# Mutations in a nanobody directed at a Haloprofundus DUF7344 protein

The target is a DUF7344 domain-containing protein from Haloprofundus, possibly a single domain of it. Its site combines helical surface with neighbouring loops and the C-terminal tail. All structures and outcomes here are predictions, and none rests on binding measurements.

Target sequence: MTHDDTRTTEAIPPRVQLNGVFVTLASTTRRWLLLDLIERSPREERTVSEELAAVWGVDRGRVQTQLRHVHLPKLVAAGYVQWDETTGEIRRGPALSEVEPVLQLLDDNADSLPGRWP

Starting nanobody: QVQLQESGGGLVQAGGSLRLSCAASGNTSSIYKYGWYRQAPGKEREFVAGIRGDDIDYADSVKGRFTISRDNAKNTVYLQMNSLKPEDTAVYYCAAITSRRLRAYWGQGTQVTVSS

Backbone model:
């Protein structure tokens, strides 16, 4: 009698996926980039790094280092972004549609969020 | 949508002065900061000066020589460039960052050439 075991079993798989979404979104840079890719895909890595540097008033080379070594690898692993490291092309990934409703909900309610959105 | 148009570039001798203008149009009320950037041949684009409300910042290489200012009534930002040097030769770009989504917009650039 195996079908009743799933009703009372402790497995909580949907929370693992949602937790992963929030972990990936726990960066202003990653939220900024995903919002940008929803509207303007593909993007060039050099141009993205120039704009991020302009937005935050920091050195472009430092931004590019963080983008290549921290942010893009995380976004690729989540399936939200496709990144050609050779050409520098950044595109929407196959899972971006899964996170887009969360980003849109936050964007639509930006005035209720702490600090500056994104 | 925001559009930016730079003007005021040209050829000038070392020690001279130029004043660049950047006229913004479109949804200009959404702009929360402006900046000037420059790109010399074979180099990457670099920050020159920025203005956000009352906060003004300059690259070390231009501090004391360049002054950024704005005219909110005309939606125009300026870069007064004094004591120009040959290393200031570049295409100068205006940038605007919107308060929503922090979206960046760029002008087409204006050439500044400083002859020795």

Residues are numbered sequentially along each chain, without an antibody numbering scheme.

## Trial 1: Leu102Tyr, Arg103Tyr, Ala104Tyr

In CDR3, Leu102 rests against target Val55, Trp56, Arg116 and Pro118, and its backbone hydrogen-bonds to target Trp32. Arg103 forms salt bridges with target Asp36 and Glu39, and Ala104 touches target Glu51.

The bottom line on three tyrosines is poorer predicted binding. Tyr103 and Tyr104 find new contacts, but the salt bridges go and Tyr102 keeps only target Val55 and Arg116. The rings may be too bulky together.

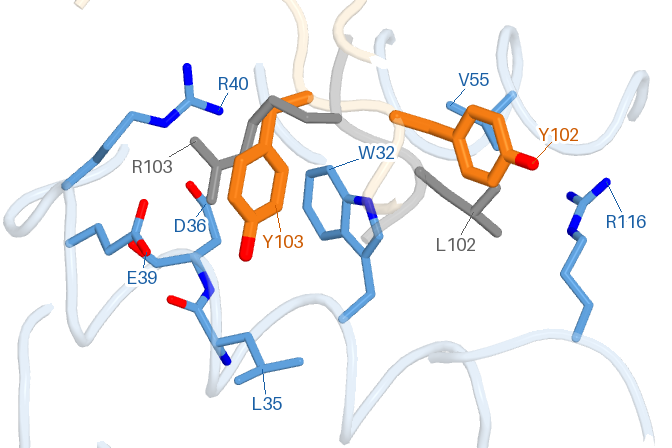
Arg103Tyr and Leu102Tyr near target Trp32, Asp36 and Val55, with old side chains gray, new ones orange and target residues blue. The close-ups each come from a single predicted structure, whose polar contacts are dashed; a bond that most other predictions lack is treated as absent in the text.

## Trial 2: Leu102Gly

Glycine removes the leucine side chain that lies among target Val55, Trp56, Arg116 and Pro118.

Predicted binding goes down sharply, and the nanobody cannot be placed reliably. This design seems to depend on the leucine's packing or its restraint of the loop.

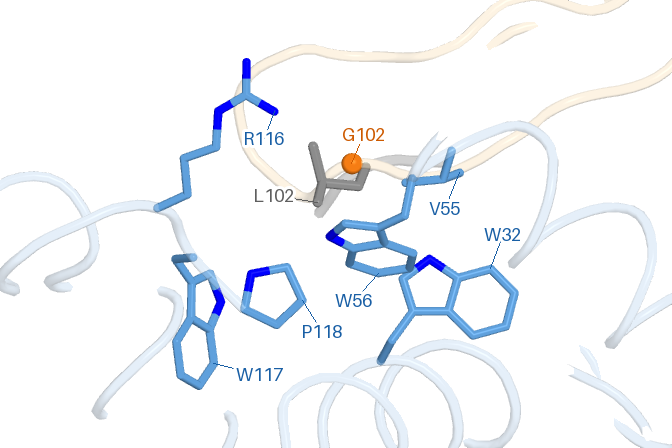
Leu102Gly near target Val55, Trp56 and Pro118.

## Trial 3: Lys33Asn, Ser99Lys, Arg100Val

Lys33 in CDR1 hydrogen-bonds to the backbone of target Ala54 and Val55. In CDR3, Ser99 grazes target Trp117, and Arg100 forms a salt bridge with target Asp107.

Once these mutations are introduced, the nanobody is predicted to be neither tighter nor weaker, and they are not kept. Asn33 and Val100 make no lasting contact, while Lys99 still grazes the target. The lost interactions may be dispensable, or offset by a new salt bridge from framework Arg45 to target Glu50.

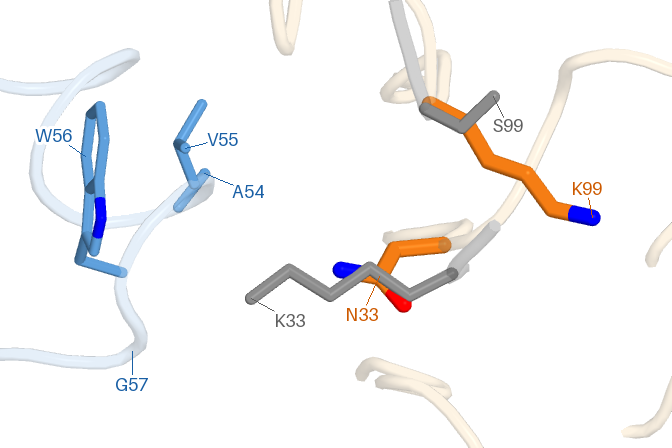
Lys33Asn and Ser99Lys, with target Ala54 and Val55.

## Trial 4: Tyr32Pro, Arg101Ser, Leu102Val

Tyr32 in CDR1 lies against target Arg116 and hydrogen-bonds to it. Arg101 in CDR3 touches target Leu35 and bridges target Glu39 and Asp107, while Leu102 adjoins target Val55.

The net result is far poorer predicted binding, with no dependable binding orientation. Several contacting side chains change together, so none can be singled out.

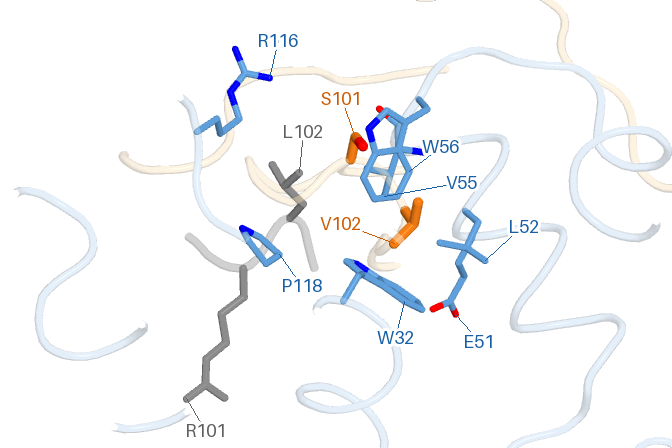
Leu102Val and Arg101Ser laid onto the earlier design's pose, near target Trp32, Val55 and Trp56.

## Trial 5: Tyr32Ile, Leu102Ile, Ala104Gln

The original residues touch target Arg116, the patch around target Val55, and target Glu51, respectively.

Modelled binding falls steeply, and no convincing complex forms. Isoleucine preserves hydrophobicity but branches nearer the backbone, so shape may matter, as may the longer glutamine.

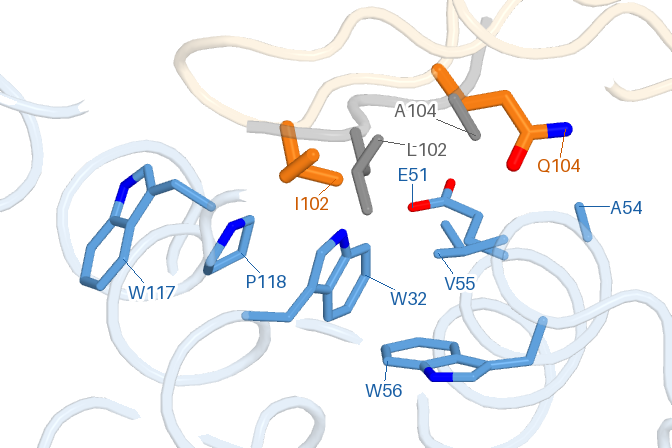
Leu102Ile and Ala104Gln near target Glu51, Val55 and Trp56.

## Trial 6: Tyr32Phe, Arg100Leu, Arg101Lys

Tyr32 hydrogen-bonds to target Arg116. Both arginines pair with target Asp107, and Arg101 also reaches target Glu39.

The nanobody becomes a much weaker binder in the prediction, without a settled position. Retaining a ring at 32 and a charge at 101 is insufficient here, perhaps because lysine spans two carboxylates less readily than arginine.

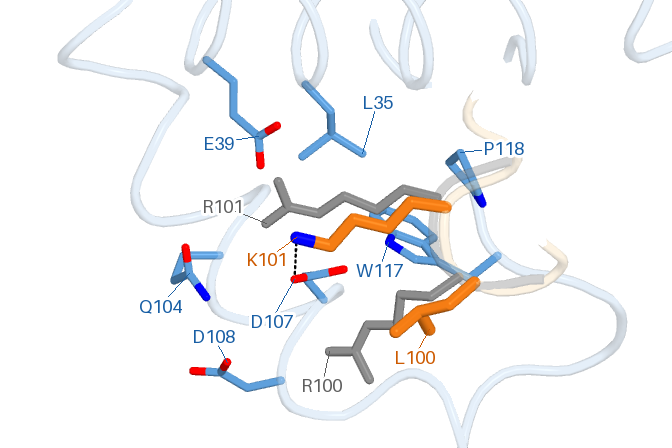
Arg101Lys and Arg100Leu near target Glu39 and Asp107.

## Trial 7: Arg100Lys, Leu102Glu

Arg100 binds the side chain and backbone of target Asp107, and Leu102 covers the patch around target Val55 and Trp56.

The bottom line is far poorer predicted binding. Glu102 gains a salt bridge to target Arg116 but loses target Trp56, and Lys100 has no stable partner. Placing a carboxylate among nonpolar groups probably costs more than the bridge returns.

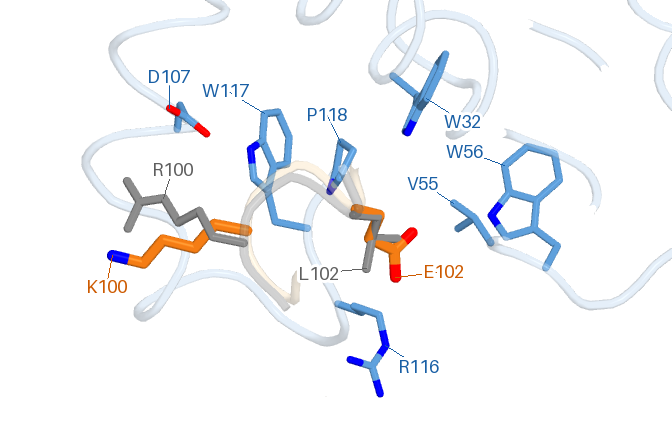
Leu102Glu and Arg100Lys near target Val55, Asp107 and Arg116.

## Trial 8: Arg103Ser

Arg103 pairs with target Asp36 and Glu39 but sits close to the positively charged target Arg40.

With serine, predicted binding goes up, and this becomes the best design so far. Ser103 only brushes target Trp32 and Arg40, while binder Lys33 and Arg101 lose hydrogen bonds. Relief of charge repulsion may outweigh these losses in this design.

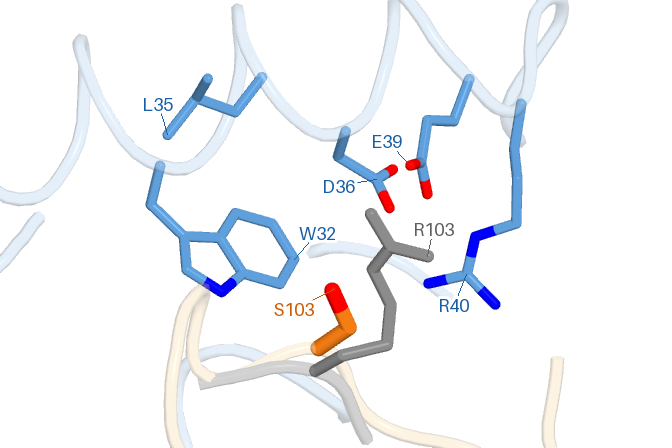
Arg103Ser near target Asp36, Glu39 and Arg40.

## Trial 9: Arg52Glu, Arg100Tyr

Arg52 in CDR2 has no persistent target contact. Arg100 lies against target Asp107 and hydrogen-bonds to its backbone.

The mutated nanobody is expected to bind far more weakly, and its placement is uncertain. The contacts do not reveal why.

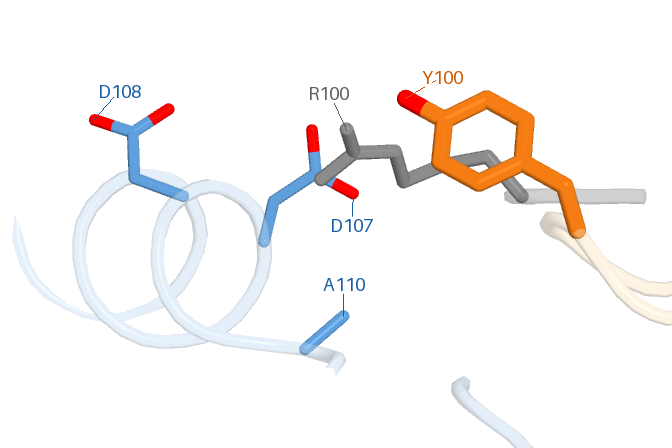
Arg100Tyr near target Asp107 and Asp108.

## Trial 10: Arg52Glu, Ser103Arg

Arg52 lacks a regular partner, and Ser103 lightly touches target Trp32 and Arg40.

Overall, predicted binding is much poorer. Glu52 finds no partner, while Arg103 regains its salt bridges and its proximity to target Arg40. Undoing the serine mutation plausibly accounts for part of the decline.

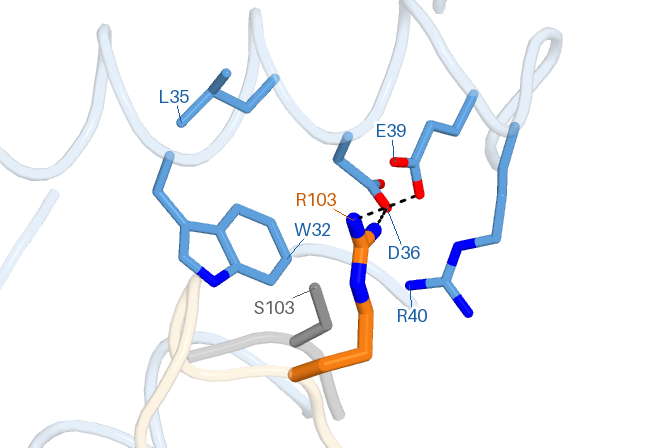
Ser103Arg near target Asp36, Glu39 and Arg40.

## Trial 11: Ile97Val, Arg100Tyr, Ser103Arg

Ile97 in CDR3 touches target Val55, Arg100 contacts target Asp107, and Ser103 skims target Trp32 and Arg40.

Computed binding goes up, and all three mutations enter the best design so far. The nanobody shifts: Val97 meets target Ala54 and Val55, Tyr100 hydrogen-bonds to target Asp107, and Arg103 pairs with target Glu39. Binder Lys33 and Tyr37 gain hydrogen bonds to the target's backbone. Arg103 remains near target Arg40, so the new seating may compensate for that repulsion.

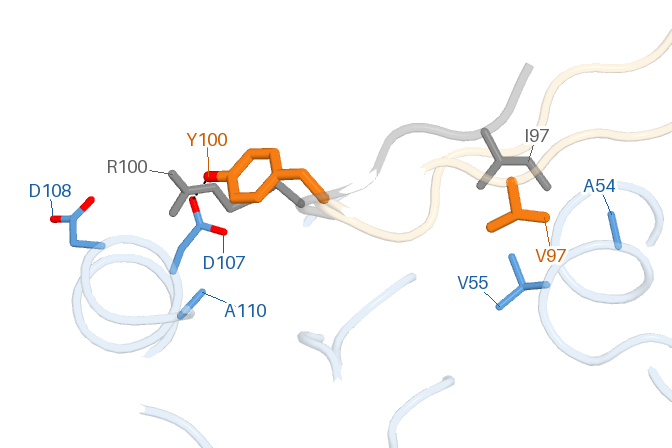
Arg100Tyr and Ile97Val near target Asp107, Ala54 and Val55.

## Trial 12: Tyr32Val, Arg101Gly

Tyr32 rests against target Arg116, and Arg101 touches target Leu35 while bridging target Glu39 and Asp107.

With both replaced, the nanobody becomes a far weaker predicted binder with no reliable placement. Losing the double salt bridge is a plausible cause, but cannot be separated from losing the ring.

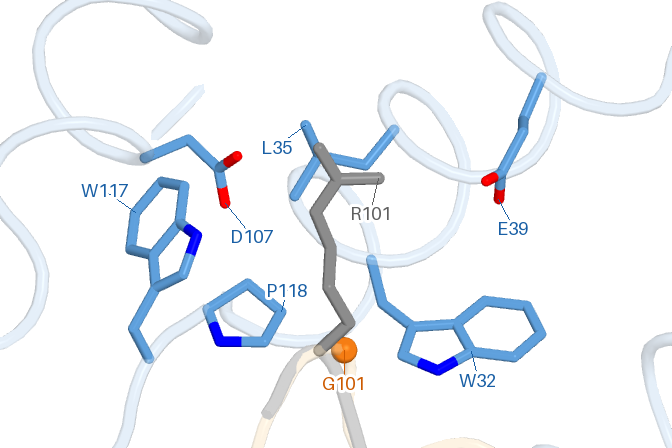
Arg101Gly laid onto the earlier design's pose, near target Leu35, Glu39 and Asp107.

## Trial 13: Tyr100Lys, Leu102Glu

Tyr100 hydrogen-bonds to target Asp107, and Leu102 contacts target Val55, Arg116 and Pro118.

The outcome is much poorer modelled binding. As in trial 7, Lys100 is unpartnered and Glu102 bridges to target Arg116. Binder Arg52 also comes near that arginine, possibly adding repulsion to the cost of burying the glutamate.

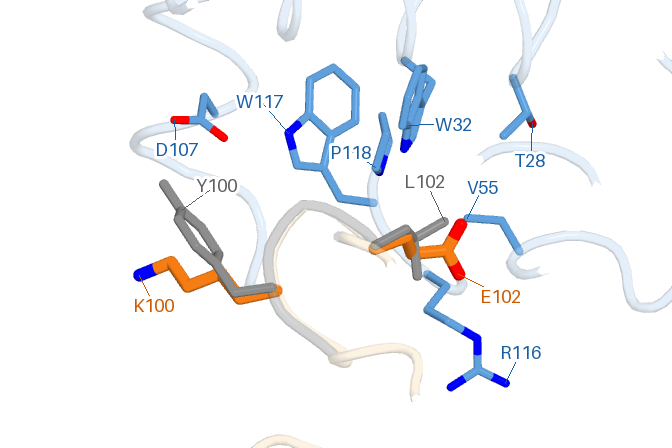
Leu102Glu and Tyr100Lys near target Val55, Asp107 and Arg116.

## Trial 14: Leu102Ile, Ala104Gln

Leu102 sits against target Val55, Arg116 and Pro118, and Ala104 against target Glu51.

Predicted binding drops steeply, leaving no credible arrangement. This pair from trial 5 is therefore disruptive with binder Tyr32 intact, perhaps through a poor steric fit.

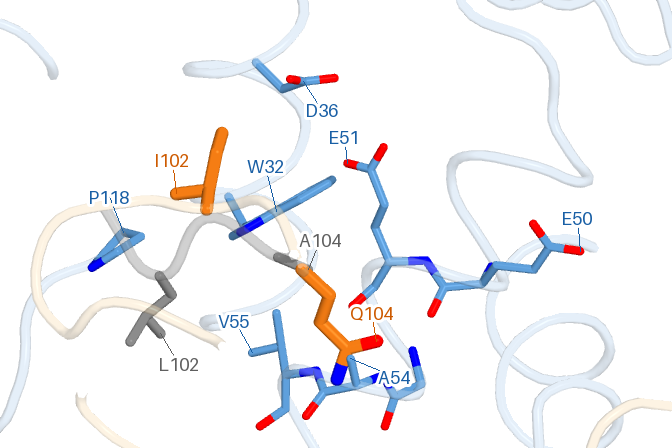
Leu102Ile and Ala104Gln laid onto the earlier design's pose, near target Glu51, Val55 and Pro118.

## Trial 15: Arg52Glu, Leu102Gly

Arg52 holds no lasting contact, while Leu102 touches target Val55, Arg116 and Pro118 and hydrogen-bonds through its backbone to target Trp32.

Once both mutations are introduced, the nanobody becomes a tighter predicted binder and the best design so far. Glu52 forms a salt bridge with target Arg116, Gly102 keeps the backbone hydrogen bond, and Tyr100 switches to target Glu39.

Both mutations appeared earlier in designs that fared poorly. Removing the leucine may let target Arg116 reach Glu52, or the shift in trial 11 may accommodate them; neither explanation is tested separately.

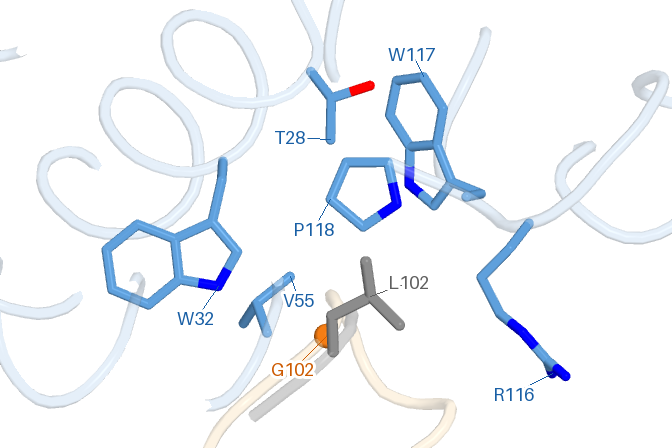
Leu102Gly near target Trp32, Val55 and Arg116.

## Trial 16: Tyr32Thr, Arg101Asn, Ala104His

Tyr32 adjoins target Arg116, Arg101 bridges target Glu39 and Asp107, and Ala104 touches target Glu51.

The bottom line is far poorer predicted binding, with no trustworthy complex. Neutral asparagine cannot replace the salt bridges, though the other mutations may also contribute.

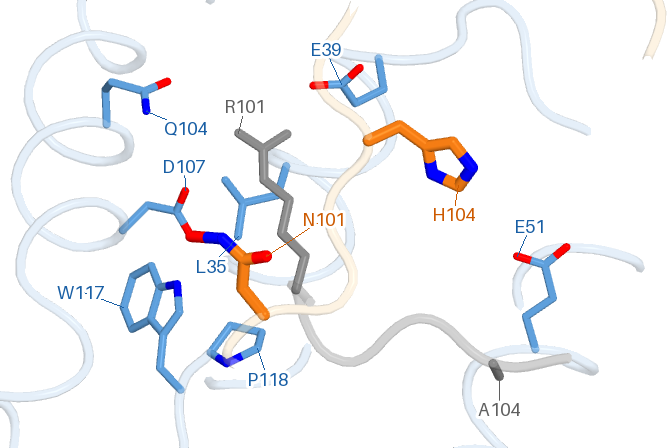
Arg101Asn and Ala104His near target Glu39, Glu51 and Asp107.

## The resulting design

The best design overall comes from trial 15. It differs from the start by Arg52Glu, Ile97Val, Arg100Tyr and Leu102Gly, has a confidently modelled interface, and is predicted to bind far better.

Final sequence: QVQLQESGGGLVQAGGSLRLSCAASGNTSSIYKYGWYRQAPGKEREFVAGIEGDDIDYADSVKGRFTISRDNAKNTVYLQMNSLKPEDTAVYYCAAVTSYRGRAYWGQGTQVTVSS

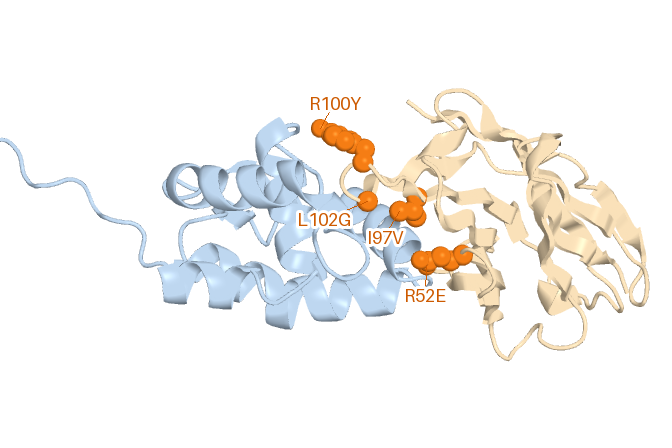
The final complex, with the target pale blue, the binder pale orange and side chains that differ from the start as orange spheres.

## What the target wants from a binder

The predictions favor arginine at binder position 101, spanning target Glu39 and Asp107, and tyrosine at 32 against target Arg116. Neither is mutated alone, but every variant replacing either loses its reliable placement. Nonpolar Val97 suits target Ala54 and Val55, and small Ala104 suits target Glu51. Framework Tyr37, Phe47 and Trp106 cover the target's stretch from Glu50 to Val58, while binder Glu44 pairs with target Arg60.

Other preferences depend on context. Glu52 and Gly102 are favored together alongside Val97, Tyr100 and Arg103, whereas the starting design prefers leucine to glycine at 102 and serine to arginine at 103. The predictions argue against the tested combinations containing glutamate, tyrosine, valine or isoleucine at 102, lysine at 100, or larger residues at 104. An added salt bridge does not by itself ensure better predicted binding, and its surroundings appear to matter as much as its charge.